The target is a bacterial nucleotidyltransferase family protein.

Target sequence: MRATAALETANVAYAVVGGNAVAAWVGRVDEAAVRFTQDVDLLIARSDLEVSKAALEAAGFVYRPVASIDLFLDGPDARPRDAVHIVFAGEKVRADYPLPAPEVNESEPAGAFRVLHLDALVRMKLTSFRDKDRTHLRDLIDVGLVDETWRLRLPDDLGERLQSLLDNPDG

Starting binder sequence: GETLKERLKREIKDDVEFVSLDTSDEEKKELLKLRETFFDDIDGNLSYEEILEKLKKAKDKIRKYLLNIIM

Predicted complex (target, then binder):
Amino acid sequence: MRATAALETANVAYAVVGGNAVAAWVGRVDEAAVRFTQDVDLLIARSDLEVSKAALEAAGFVYRPVASIDLFLDGPDARPRDAVHIVFAGEKVRADYPLPAPEVNESEPAGAFRVLHLDALVRMKLTSFRDKDRTHLRDLIDVGLVDETWRLRLPDDLGERLQSLLDNPDG
Amino acid sequence: GETLKERLKREIKDDVEFVSLDTSDEEKKELLKLRETFFDDIDGNLSYEEILEKLKKAKDKIRKYLLNIIM
């Protein structure tokens, strides 16, 4: 991905999160089960926003904040679904979320980019718990990466959300 | 120049237009209604603090639609 290469060139600590992180984890087990996504979601420290802007702009992205969300667009015709979205480590994406976003060091190499650790990714998805997050969590369950033993590592409310997916695998 | 109210209307209009590019027809109608509600609200006789509260509420709603598209 051009965005992650730009951050690496600038020595910015980052992690790929969201749908591309799910794809990376599922792909380690079963490439045929991978769900592709067009958007790119990057976790960075807020203190690195300015250096990240410079790196991404040098790579040809245009900074476009929308409703207090930091986006980078690849061209004048870019749409939200094509955007590079910045998530800030240790901050709540929405004020009503039970957990903040993880820290950048909760990540590991995954070939050409760094990916969020699976446990942190699962916590993020259980926290937001939208239709697309439940789809992603089911993908992880279906390939055997996530199972009922994960409840032991989760706060009760997130564990109940996970259990609801385990109990209803088809939706 | 542009007044505060004019700037805030333009900002909300631009955000609604951008987010609307990747929403359903029903969601587009909801976003347009949100924009019109915001315009009507701030055209009223509001204090500065009330304007900021209306702005925060409008942005929070737009943010919710955007987050359903990204991540």

Every structure and binding effect described here is a computational prediction, not a measurement.

## Mutant 1: p.Ile62Asn

Binder Ile62, in helix 3, rests against target Ala67. The computed result of p.Ile62Asn is much weaker binding, so the starting sequence remains the working design. No reliable binding pose emerges. A polar amide is probably a poor replacement at this small hydrophobic contact.

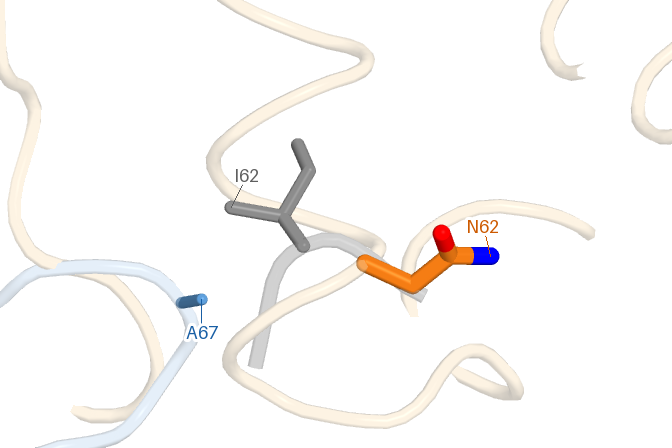
p.Ile62Asn overlaid on the earlier pose near target Ala67, with the old side chain gray, the new one orange and target residues blue. Here and below, any dashes link polar atoms that lie close in one sampled model; the text counts only contacts that most of the models share.

## Mutant 2: p.Phe18Leu

Binder Phe18, in helix 1, lies against target Val66, Leu71, Leu73, Arg79 and Pro80. Carrying p.Phe18Leu, the modelled complex appears less stable than that of the working design, and Phe18 stays. Leucine reaches only target Arg64 and Pro80, and binder Asp15 loses its hydrogen bond to the target backbone. Leucine seems too small to cover the hydrophobic patch beneath the ring.

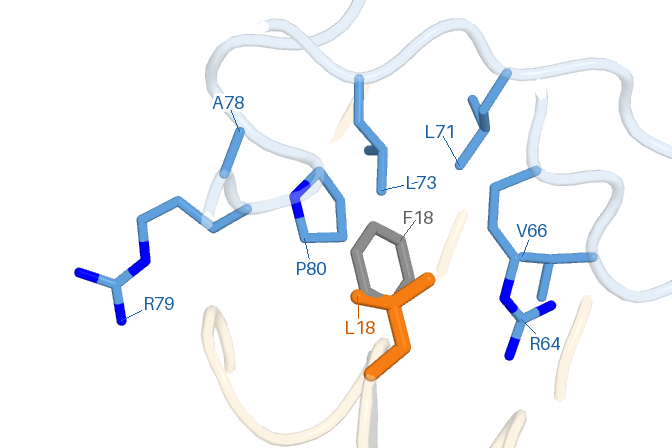
p.Phe18Leu among target Arg64, Val66, Leu71, Leu73, Arg79 and Pro80.

## Mutant 3: p.Asn68Tyr

Binder Asn68, in helix 3, hydrogen-bonds through its backbone to target Lys132. If p.Asn68Tyr is applied, binding is predicted to drop sharply, so it is discarded. The mutant cannot be placed with confidence. A backbone contact does not explain this, though the bulky ring may be hard to accommodate.

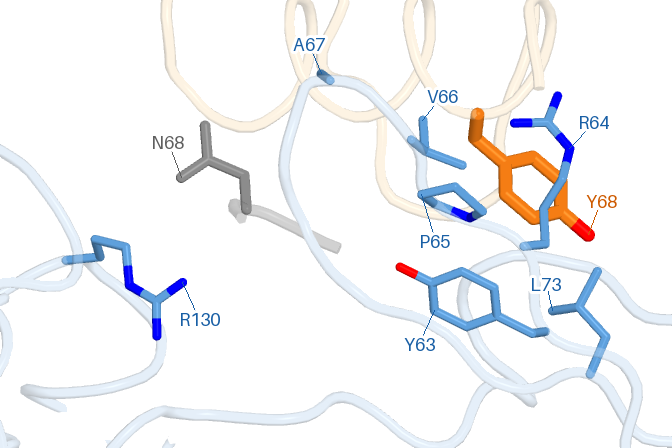
p.Asn68Tyr overlaid on the earlier pose, with target Tyr63 to Ala67, Leu73 and Arg130.

## Mutant 4: p.Leu66Glu

Binder Leu66, in helix 3, nestles among target Val66, Ile69 and Leu71. For predicted binding, p.Leu66Glu is very harmful, and leucine is retained. The model finds no convincing pose, probably because burying a carboxylate among nonpolar side chains strips away its water without supplying a partner.

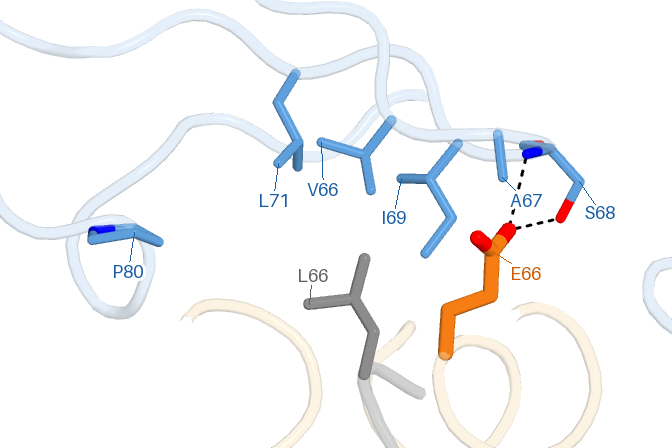
p.Leu66Glu beside target Val66, Ile69, Leu71 and Pro80.

## Mutant 5: p.Met71Gln

The binder's C-terminal Met71 touches target Asp41, His85, Val87 and Val93, while its backbone hydrogen-bonds to target Asp39, Asp41 and Lys125. When p.Met71Gln is modelled, the complex is essentially unaffected, and the working design is unchanged. Glutamine keeps the backbone bonds to both aspartates but loses the other contacts, suggesting that methionine's packing contributes little.

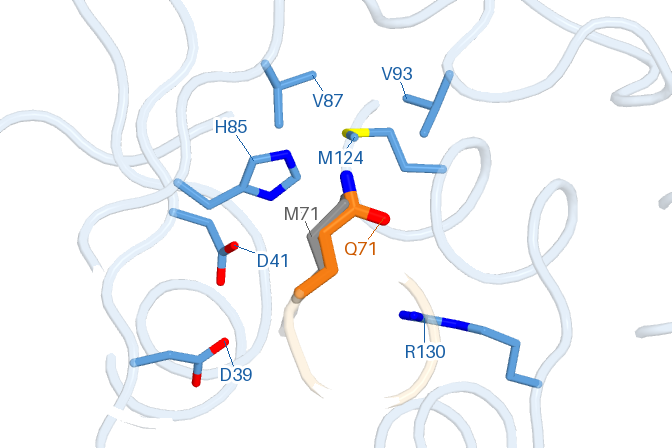
p.Met71Gln near target Asp39, Asp41, His85, Val87 and Val93.

## Mutant 6: p.Asp22Trp

Binder Asp22, in helix 1, sits against target Arg79, Pro80 and Arg81, forming salt bridges with both arginines and a hydrogen bond to the Arg81 backbone. If p.Asp22Trp is introduced, binding is expected to weaken greatly, so Asp22 stays. Tryptophan touches target Ala78, Arg79 and Pro80 but makes none of those polar interactions, and binder Leu21 loses its hold on the target. Added surface apparently cannot replace charge pairing here.

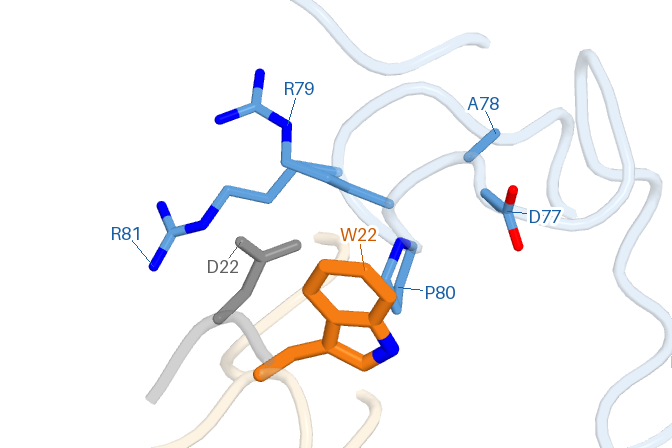
p.Asp22Trp beside target Asp77 to Arg81.

## Mutant 7: p.Met71Lys

Binder Met71 still lies against target Asp41, His85, Val87 and Val93, with a backbone bond to target Lys125 among others. For p.Met71Lys, computed binding is far weaker, and the substitution is dropped. No dependable pose is found. Since glutamine is tolerated, the positive charge is a likelier cause than lost packing: target Lys125 and Arg130 may repel it despite the nearby aspartates.

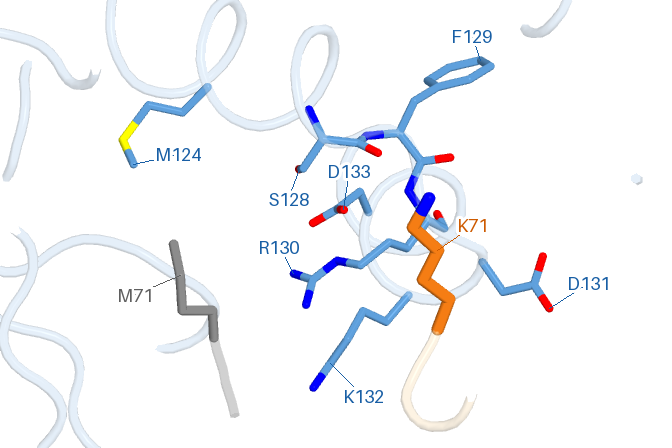
p.Met71Lys overlaid on the earlier pose, with target Met124 and Ser128 to Asp133.

## Mutant 8: p.Asp22Glu

Binder Asp22 pairs with target Arg79 and Arg81, and glutamate offers the same charge on a longer side chain. Carrying p.Asp22Glu, the predicted complex appears less stable, so aspartate is retained. Both salt bridges survive, but the hydrogen bond to the target Arg81 backbone disappears, as does binder Ile69's contact with that arginine. The site seems to select for length as well as charge.

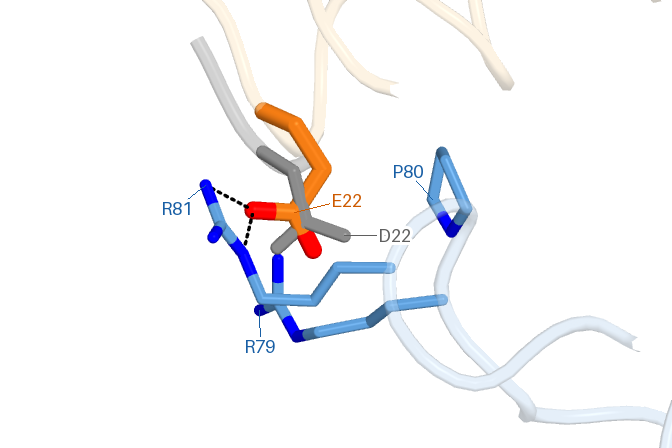
p.Asp22Glu with target Arg79, Pro80 and Arg81.

## Mutant 9: p.Lys59His

Binder Lys59, in helix 3, leans on target Ala67. If p.Lys59His is applied, predicted binding goes up, and this mutant becomes the working design. Histidine keeps the same contact. Nearby, binder Arg63 gains packing against target Ala67 but loses hydrogen bonds to the backbones of target Ser68 and Val93, and binder Lys64 no longer holds its charge close to target Arg94. Reduced repulsion may help, although the contact at position 59 does not itself explain the gain.

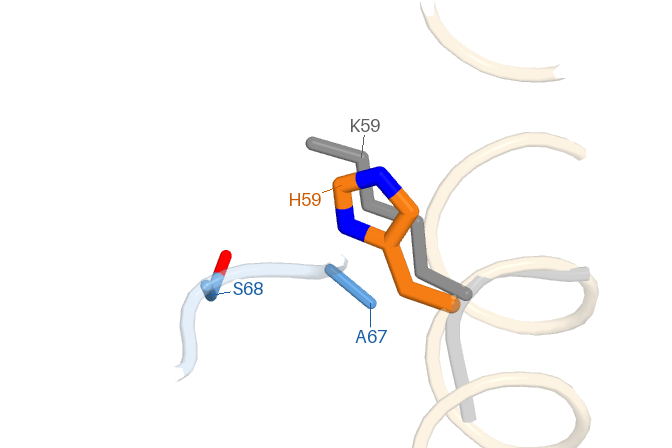
p.Lys59His beside target Ala67 and Ser68.

## Mutant 10: p.Ile69Phe

Binder Ile69, at the end of helix 3, contacts target Pro80 and Arg81, and its backbone hydrogen-bonds to target Lys132. For modelled binding, p.Ile69Phe is strongly detrimental and is not kept. The binder's placement becomes uncertain. Both residues are hydrophobic, so the larger, rigid ring is probably the wrong shape for this space.

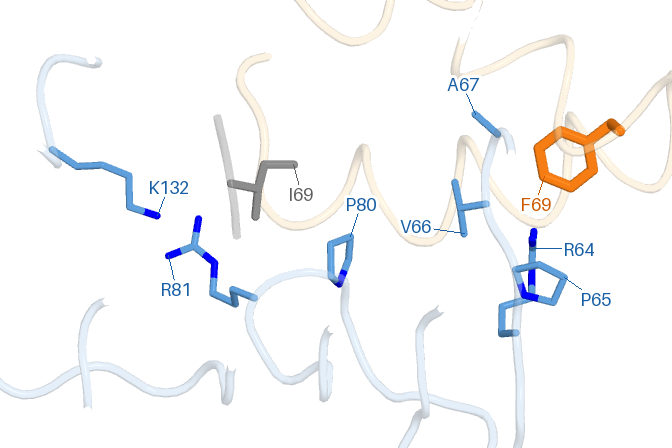
p.Ile69Phe overlaid on the earlier pose, with target Arg64 to Ala67, Pro80, Arg81 and Lys132.

## Mutant 11: p.Asp60Pro

Binder Asp60, in helix 3, only grazes target Arg94. When p.Asp60Pro is modelled, the complex is severely destabilized, and Asp60 stays. No credible pose results. Proline lacks the amide hydrogen that a helix needs and may distort helix 3, and removing a negative charge near the arginine could also matter.

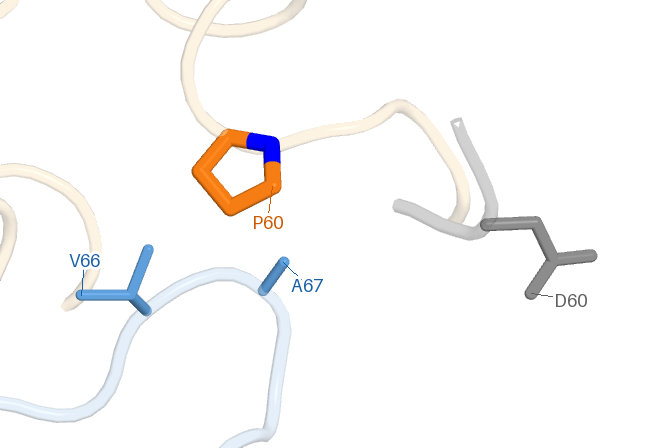
p.Asp60Pro overlaid on the earlier pose, with target Val66 and Ala67.

## Mutant 12: p.Arg63Gln

Binder Arg63, in helix 3, now rests on target Ala67 and Ile69. If p.Arg63Gln is introduced, binding is predicted to improve, and Gln63 joins His59 in the working design. Glutamine preserves both contacts and adds hydrogen bonds to the target's Ala67 backbone and Arg94. Binder Asp60 and Lys64 also engage that arginine, while binder Leu67 loses contact with target Ile69 and binder Met71 loses a backbone bond to target Arg130. A neutral amide in place of a positive charge plausibly lets Arg94 settle against the helix.

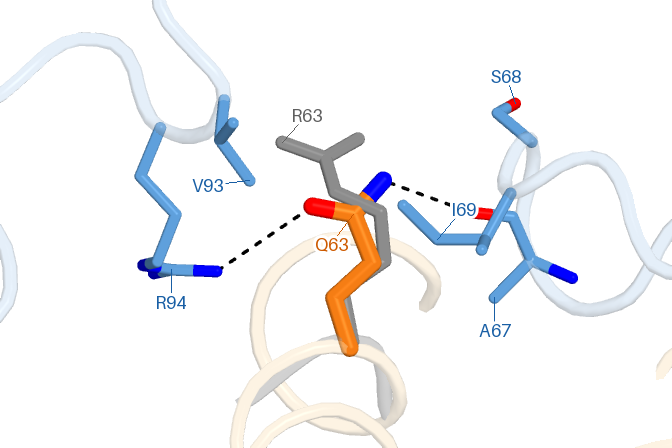
p.Arg63Gln among target Ala67, Ser68, Ile69, Val93 and Arg94.

## Mutant 13: p.Leu67Trp

Binder Leu67, in helix 3, meets target Val93 and Arg94, and its backbone hydrogen-bonds to target Arg130. Computation gives much weaker binding for p.Leu67Trp, which is set aside. The mutant has no well-defined pose. The large indole may crowd the target and displace the end of the helix.

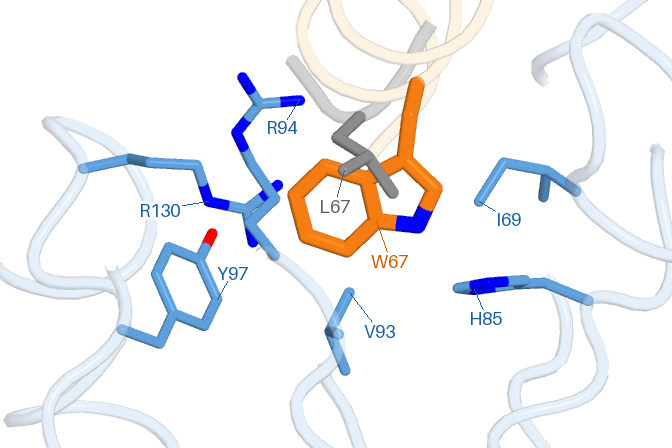
p.Leu67Trp overlaid on the earlier pose, with target Ile69, His85, Val93, Arg94, Tyr97 and Arg130.

## Mutant 14: p.Asp60Ser

Binder Asp60 now forms a salt bridge and a backbone hydrogen bond with target Arg94. Carrying p.Asp60Ser, the modelled complex appears far less stable, so aspartate remains. No trustworthy pose is obtained. Serine cannot form the salt bridge, and its result alongside proline's suggests that the carboxylate itself matters.

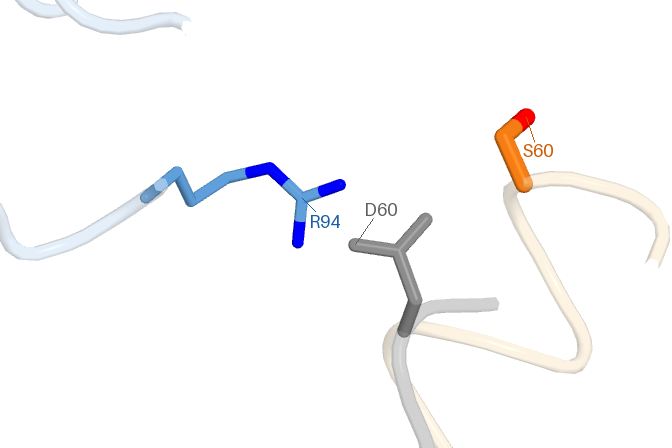
p.Asp60Ser overlaid on the earlier pose beside target Arg94.

## Mutant 15: p.Phe18Val

Binder Phe18 still spans target Val66, Leu71, Leu73, Arg79 and Pro80. If p.Phe18Val is applied, predicted binding falls steeply, and the ring is kept. Valine touches only target Pro80, and binder Asp22 and Gln63 also lose some packing. As with leucine, a smaller side chain appears to leave the hydrophobic patch uncovered.

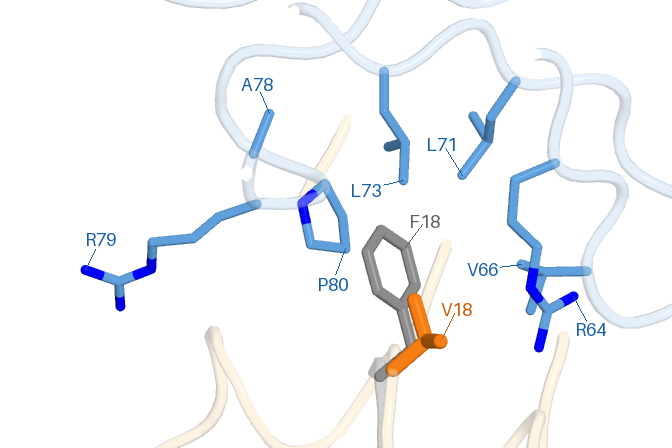
p.Phe18Val among target Val66, Leu71, Leu73, Arg79 and Pro80.

## Mutant 16: p.Asn68Asp

In the working design, binder Asn68 just brushes target Arg130 and Lys132. For predicted binding, p.Asn68Asp is of little consequence and is not carried forward. Aspartate makes a backbone hydrogen bond to target Lys132 but no salt bridge. Taken with the tyrosine mutant, this suggests that size matters more here than a negative charge.

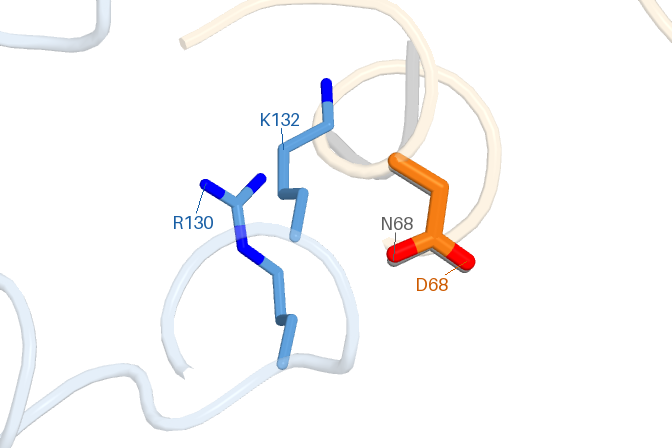
p.Asn68Asp near target Arg130 and Lys132.

## Mutant 17: p.His59Asp

Binder His59 touches target Ala67 and now hydrogen-bonds to target Ser68. When p.His59Asp is modelled, the complex is greatly destabilized, so histidine stays. The pose becomes unreliable. Aspartate may be too short and too strongly hydrated to replace those contacts, which suggests that histidine's advantage over lysine involves more than shedding positive charge.

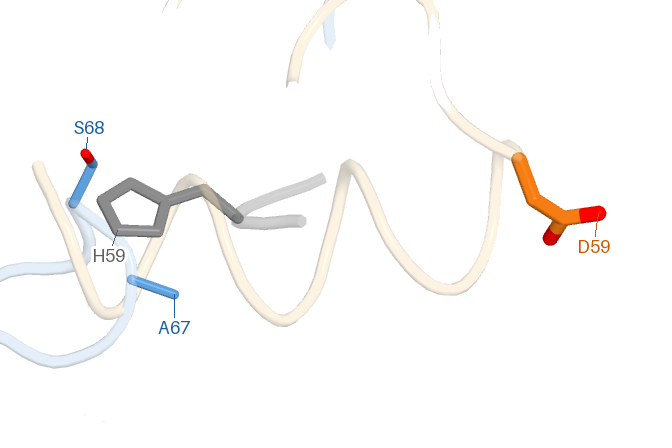
p.His59Asp overlaid on the earlier pose beside target Ala67 and Ser68.

## The resulting design

The best design combines p.Lys59His and p.Arg63Gln. It is predicted to bind far better than the starting binder, with a confidently modelled interface.

Final binder sequence: GETLKERLKREIKDDVEFVSLDTSDEEKKELLKLRETFFDDIDGNLSYEEILEKLKKAHDKIQKYLLNIIM

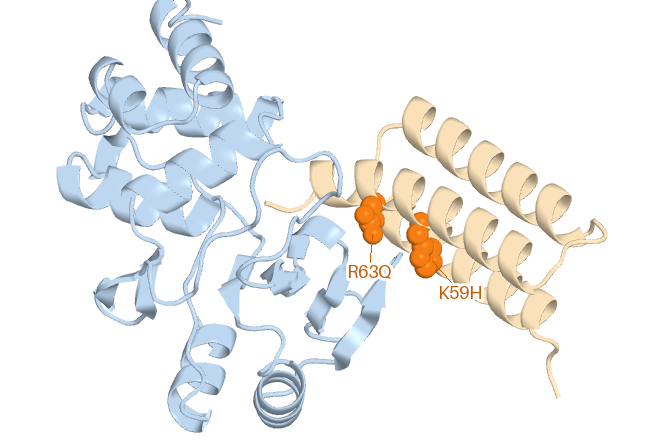
The whole final complex, with the target pale blue, the binder pale orange and the substituted side chains, His59 and Gln63, as orange spheres.

## What this target wants from a binder

The predictions favor a closely fitted hydrophobic centre. Binder Phe18 and Leu66 cover the patch formed by target Val66, Ile69, Leu71 and Leu73, with an aromatic ring preferred at position 18. Around them, binder positions 62, 67 and 69 suit medium-sized aliphatic side chains.

At the edges, the predictions favor polar groups matched to the target's arginines and backbone. Binder Asp22 supplies a short acid for target Arg79 and Arg81, while binder Asp60 and neutral Gln63 engage target Arg94. Binder His59 fits beside target Ala67 and Ser68. Binder positions 68 and 71 appear to act mainly through the backbone, and they tolerate aspartate and glutamine, respectively.

In the binder, the predictions argue against shrinking Phe18, lengthening Asp22, removing the acid at 60 or placing one at 59. They also disfavor polar or charged groups at 62 and 66, bulky aromatic rings at 67 to 69, and a positively charged side chain at 71.